Interviewer: The target is small ribosomal subunit protein uS19: MPRSVKKGPIVASHLLAKIEKQKNLKNKKVIQTWSRSSTITPIFVGHKIAVYNGREHIPVYITENMVGHKLGEFSPTRTYRGHNKKDKKMQKK

The starting nanobody, numbered sequentially along its chain, is: QVQLVESGGGLVQAGGSLRLSCAASGIILRRYTAAWYRQDPGKQRALVARIYIGDWTYYDDSVKGRFTISRDNAKNTVHLQMNSLKPEDTAVYYCNANRVPLGSNYWGQGTQVTVSS

This is the structural model for those sequences.
């Protein structure tokens, strides 16, 4: 369990720094990251983030409806097929 | 089965307050983006307020400063505190829960809010 509570999401500091650097650039570069556990915050929206899945970095364009999710949810391992997955914890409740 | 059940609607005079509640079963609501929409007679549903996973919020300009969306994770509920109500707030209010990328999108049955002058 992350220690974060309602006020403080967990975001890798290097990822946040890269986003801040390019926030106002016209031609944003793809940001590579290994931080599958970082929370997508509102400042991520509109950036392209390539998230490592254990084999390769999968590019993900960040949209508003992804806010609050973890980056790793959008860079599946080899067995994940996106279209068919439900929220795993939803199925238990 | 997943269910969202709204409550707390009713008739209230202008300037009054109401608190809407949305109770979820079959999902853990804090893992979803939750929202309140409203539908005016003859119109499409319009977003009123949204609370994202992680508790960032958004409000439509017409309700900003008057309405507050919040979660109660222990009760698995989302609330809309509606203050300084106006006749134009009269609508059916719907609770929505959404989670991407799986496309899970759930709606409640709606609760009527009527604001008289």

Designer: All structures here are predicted, and the binding outcomes are computed from their interfaces rather than measured.

Interviewer: Is predicted binding gained or reduced with p.Pro101Met, in the binder's CDR3?

Designer: Neither; it's about the same. The starting design has no reliable pose, whereas Met101 rests against target Phe74. That contact brings no clear gain, so the starting design remains the current lead.

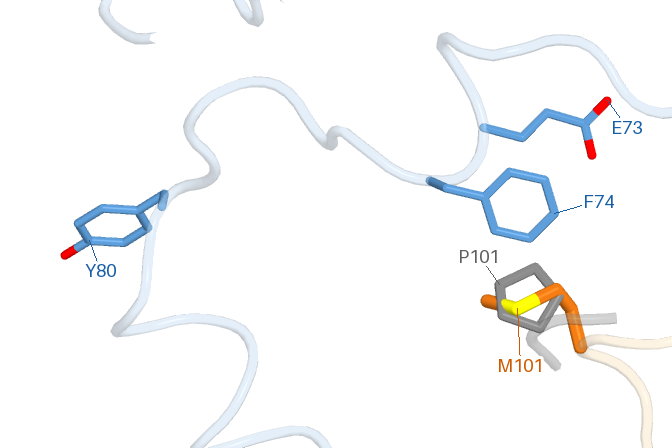
Binder p.Pro101Met, with the old side chain gray, the new one orange, and target Glu73, Phe74 and Tyr80 blue. Here and below, any dashes link polar atoms that lie close in one sampled model; only those that persist from model to model count as bonds in the text.

Interviewer: What's the verdict on p.Arg50Tyr, in CDR2?

Designer: Detrimental, by prediction. A positive charge gives way to an aromatic ring, but neither version docks convincingly, so contacts can't explain the loss.

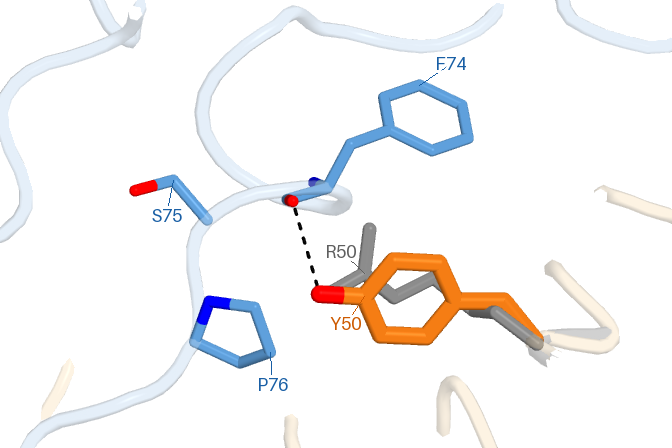
Binder p.Arg50Tyr with target Phe74, Ser75 and Pro76, the old binder overlaid on the new pose.

Interviewer: Does p.Tyr52Leu, also in CDR2, leave predicted affinity intact?

Designer: No, it drops. Leucine lacks tyrosine's ring and hydroxyl. Either could matter, since the binder's placement is uncertain before and after.

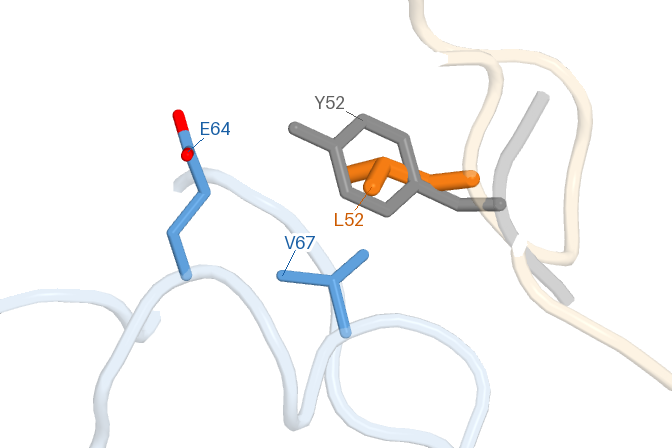
Binder p.Tyr52Leu with target Glu64 and Val67.

Interviewer: Is binding expected to rise or fall with p.Pro101Leu?

Designer: To rise, and this variant becomes the current lead. The binder now takes a defined pose, with Leu101 against target His69, Glu73 and Phe74. Its branched hydrophobic side chain may fit beside those rings better than compact proline or flexible methionine.

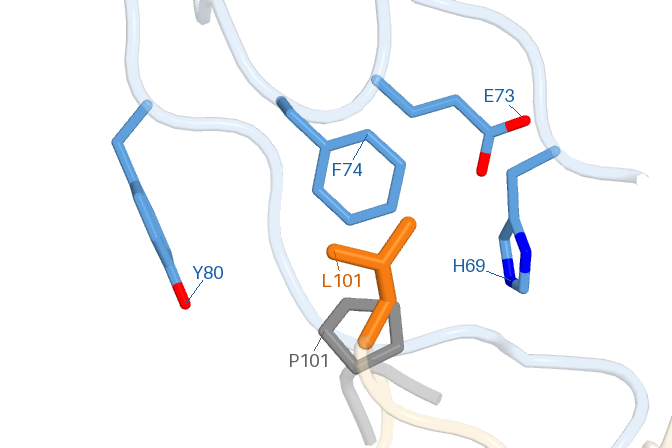
Binder p.Pro101Leu with target His69, Glu73, Phe74 and Tyr80.

Interviewer: Your verdict on p.Arg50Asn?

Designer: Detrimental in the model. Binder Arg50 only grazes target Glu64, yet with asparagine the pose becomes uncertain. Since tyrosine also does worse here, a long, positive side chain near that glutamate probably matters.

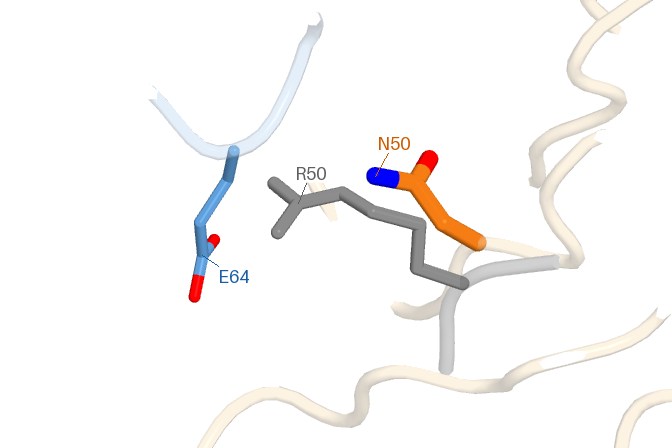
Binder p.Arg50Asn with target Glu64.

Interviewer: Does modelled affinity hold with p.Tyr32Lys + p.Arg50Met, in CDR1 and CDR2?

Designer: No, it falls sharply, and no dependable pose remains. In the current lead, Tyr32 has no stable target contact, while Arg50 brushes target Glu64. Methionine keeps much of arginine's length without its charge, but either substitution could be responsible.

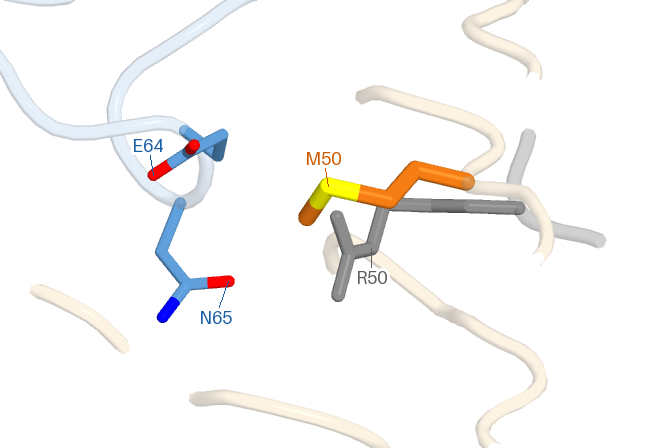
Binder p.Arg50Met with target Glu64 and Asn65.

Interviewer: Is predicted binding gained or reduced with p.Arg31Phe + p.Arg50Gly?

Designer: Greatly reduced, again without a settled pose. The binder loses the charges of Arg31, a CDR1 residue with no lasting target contact, and Arg50, near target Glu64. That fits a preference for arginine at 50, although the effects can't be separated.

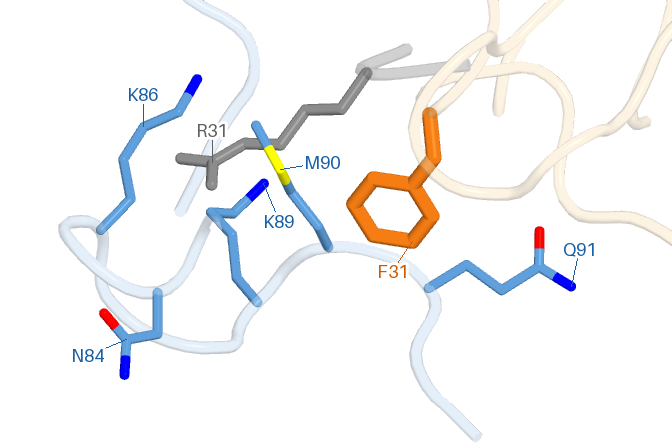
Binder p.Arg31Phe with target Asn84, Lys86, Lys89, Met90 and Gln91.

Interviewer: How do you judge p.Tyr58Lys, in CDR2?

Designer: Beneficial, as computed, and it joins Leu101 in the current lead. Tyr58 has no consistent partner, whereas Lys58 lies against target Glu64 and forms a salt bridge with it. Charge pairing is the likely reason, though the pose also shifts.

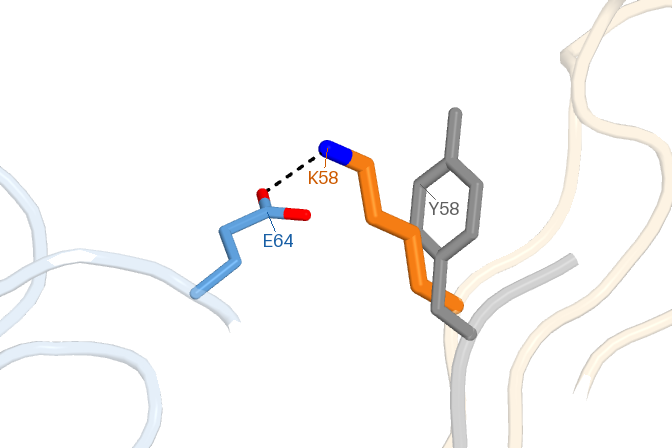
Binder p.Tyr58Lys with target Glu64.

Interviewer: Does p.Arg99Asn, in CDR3, leave expected affinity intact?

Designer: No, it actually increases, so Asn99 is carried forward. Both the long, charged arginine and the small, neutral asparagine only skim target His69, so the contacts don't explain the gain.

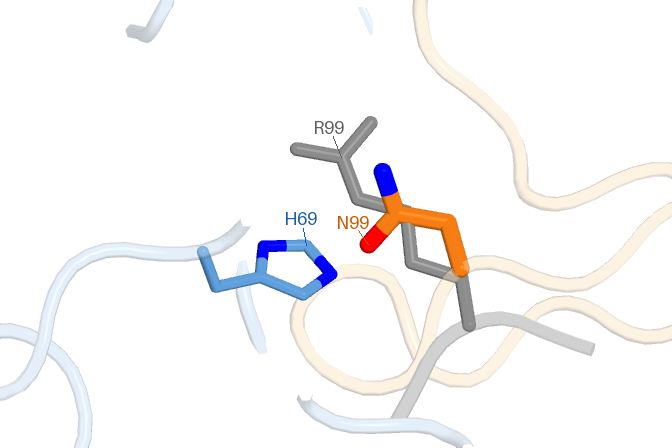
Binder p.Arg99Asn with target His69.

Interviewer: Does computed binding rise or fall with the reversion p.Leu101Pro?

Designer: It falls, so leucine stays. Proline reaches the same target residues, His69, Glu73 and Phe74. Leucine may fill the space more fully, or proline may constrain the loop's backbone unfavorably.

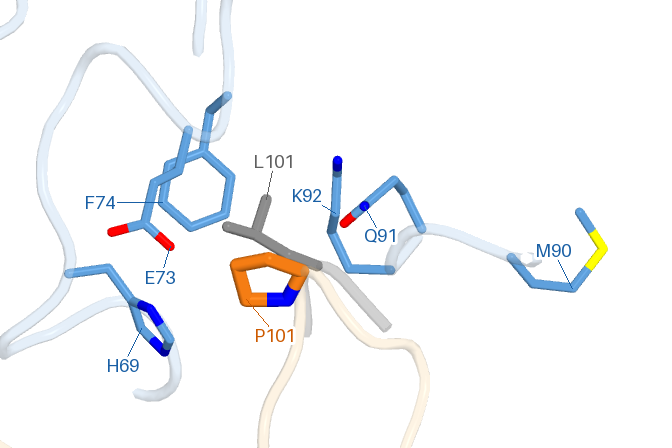
Binder p.Leu101Pro with target residues including His69, Glu73 and Phe74.

Interviewer: What's the verdict on p.Arg30Ile, in CDR1?

Designer: Neutral, by prediction, and it isn't kept. Neither side chain steadily engages the target, which may be why exchanging a charge for a hydrophobic group matters little.

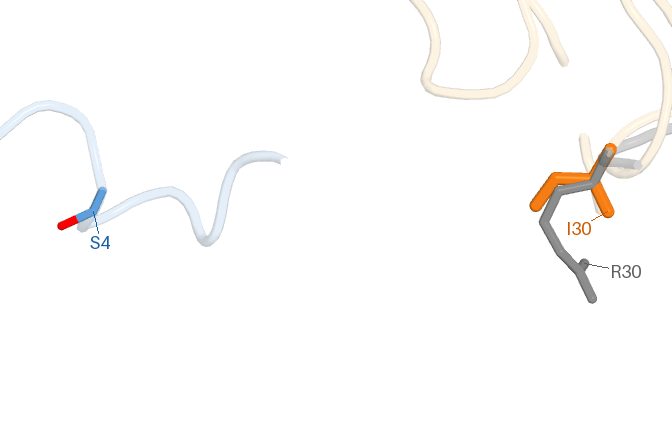
Binder p.Arg30Ile with target Ser4.

Interviewer: Is modelled affinity unchanged by p.Thr33Ile + p.Gly103Lys, in CDR1 and CDR3?

Designer: No, it increases, and both enter the current lead. Binder Thr33 scarcely reaches target Val67, whereas the larger, nonpolar Ile33 sits against target Asn65. Position 103 has no stable contact either way. The new packing is a plausible cause, but this variant doesn't isolate it.

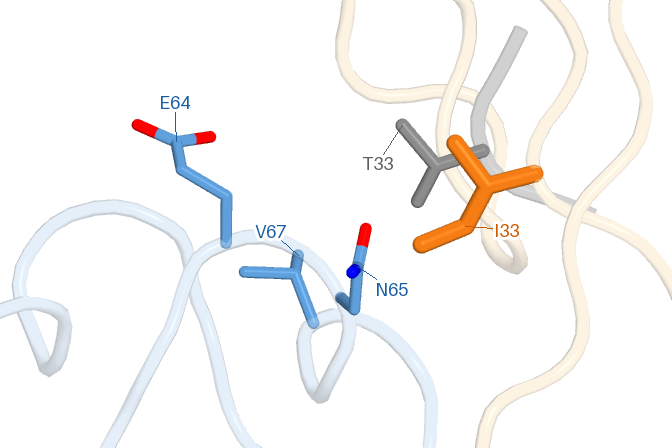
Binder p.Thr33Ile with target Glu64, Asn65 and Val67.

Interviewer: Is predicted binding gained or reduced with p.Leu101Phe?

Designer: Reduced. Phenylalanine keeps leucine's contact with target Glu73 but loses His69 and Phe74. Taken with methionine and proline, this suggests the site favors leucine's particular shape over hydrophobic bulk alone.

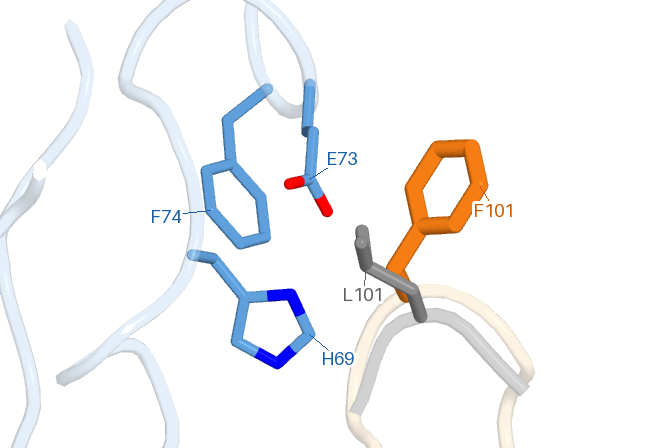
Binder p.Leu101Phe with target His69, Glu73 and Phe74.

Interviewer: And the verdict on p.Trp56Thr, in CDR2?

Designer: Strongly detrimental in the model. Binder Trp56 spreads across target Thr39, Thr41, Pro42 and Val67, and threonine retains only Pro42. Binder Tyr52 picks up a contact with that proline too, but apparently can't make up for the surface the broad indole ring covers.

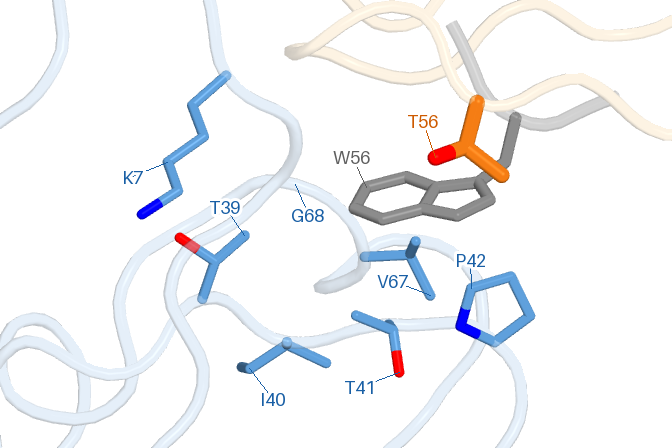
Binder p.Trp56Thr with target residues including Thr39, Thr41, Pro42 and Val67.

Interviewer: Does p.Tyr52Phe leave predicted affinity intact?

Designer: Yes, essentially, and the current lead keeps tyrosine. Phenylalanine loses the hydrogen bond to target Glu64 but still lies against Glu64 and Val67. The hydroxyl therefore seems dispensable.

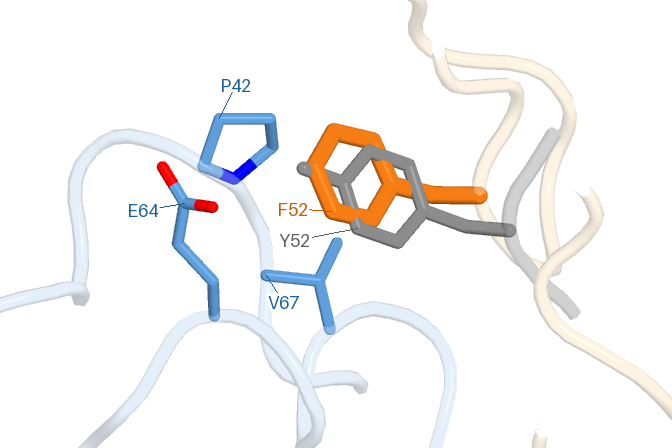
Binder p.Tyr52Phe with target Pro42, Glu64 and Val67.

Interviewer: Is binding expected to rise or fall with p.Trp56Phe + p.Lys103Gly?

Designer: To fall. The pose shifts, and Phe56 keeps target Thr41 and Pro42 and adds Pro9, but loses Thr39 and Val67. Binder position 103 still has no regular partner. The smaller ring may cover this patch less well, though removing the lysine could also contribute.

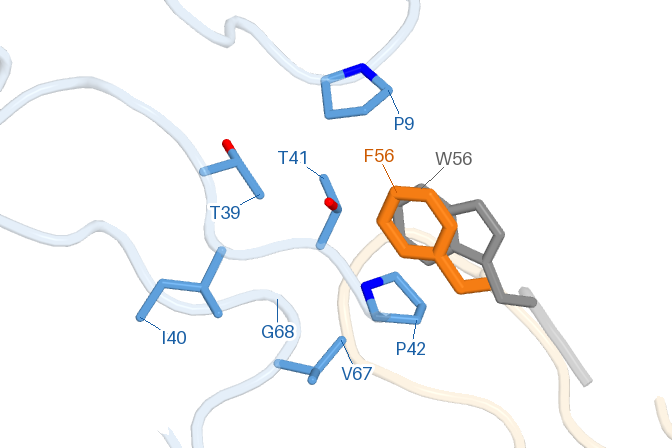
Binder p.Trp56Phe with target residues including Pro9, Thr39, Thr41, Pro42 and Val67.

Interviewer: How do you judge p.Val100Lys, in CDR3?

Designer: Highly detrimental, as computed. Both side chains meet target Asn65, Met66 and Phe74, so a change of partners isn't the explanation. More likely, a long, charged lysine is costly to bury against nonpolar methionine and phenylalanine.

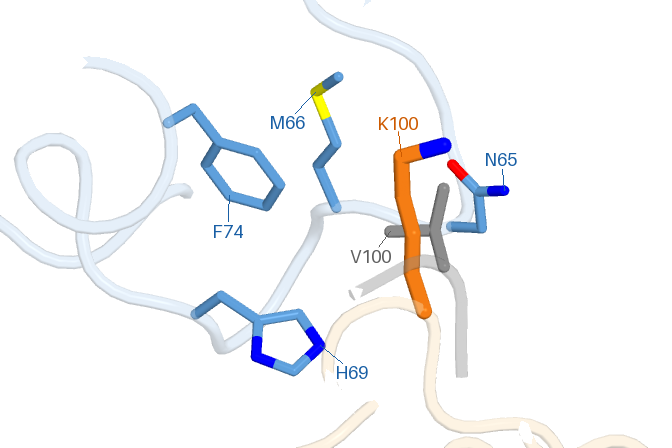
Binder p.Val100Lys with target Asn65, Met66, His69 and Phe74.

Interviewer: Does modelled affinity hold with p.Tyr52Ser?

Designer: No, it drops steeply. Serine still touches target Val67 but loses both the packing and the hydrogen bond with Glu64, and binder Val100 loses target Met66. With phenylalanine tolerated and leucine worse in the starting design, the aromatic ring appears to be what counts.

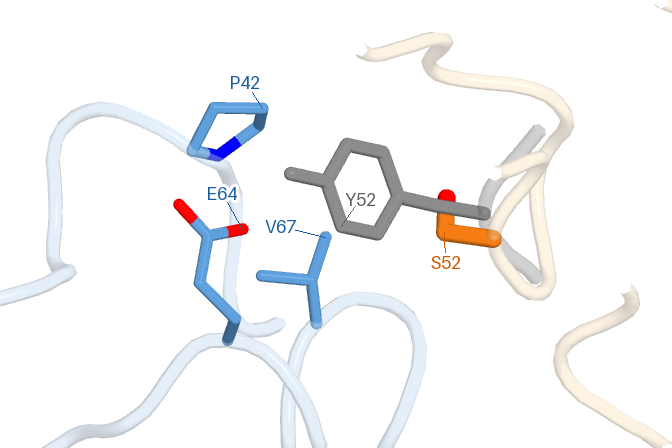
Binder p.Tyr52Ser with target Pro42, Glu64 and Val67.

Interviewer: Which design comes out best overall?

Designer: The one carrying p.Thr33Ile + p.Tyr58Lys + p.Arg99Asn + p.Pro101Leu + p.Gly103Lys. It is predicted to bind far better than the start, with moderate confidence in its interface. Its sequence is: QVQLVESGGGLVQAGGSLRLSCAASGIILRRYIAAWYRQDPGKQRALVARIYIGDWTKYDDSVKGRFTISRDNAKNTVHLQMNSLKPEDTAVYYCNANNVLLKSNYWGQGTQVTVSS

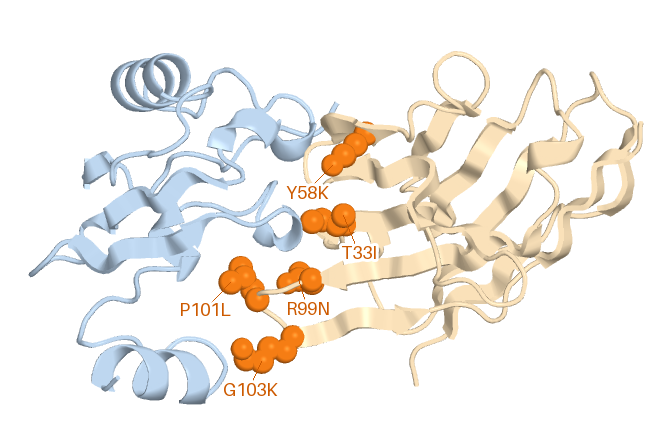
The whole final complex, with the target pale blue, the binder pale orange, and side chains that differ from the start as orange spheres.

Interviewer: What does this target want from a binder?

Designer: The predictions favor positive charge around target Glu64, which forms salt bridges with binder Arg50 and Lys58 in the final model. They also favor an aromatic ring at binder position 52, against target Glu64 and Val67, and a broad tryptophan at 56, across target Thr39, Thr41, Pro42 and Val67.

In CDR3, they favor branched aliphatic side chains around target Phe74: binder Val100 also meets target Asn65 and Met66, while binder Leu101 meets target His69 and Glu73. Binder Ile33 against target Asn65 and binder Ile53 against target Gly68 and His69 complete the interface, though neither is tested alone.

The predictions argue against replacing the binder's Arg50, removing the ring at 52, shrinking Trp56, putting lysine at 100, or trading Leu101 for proline or phenylalanine.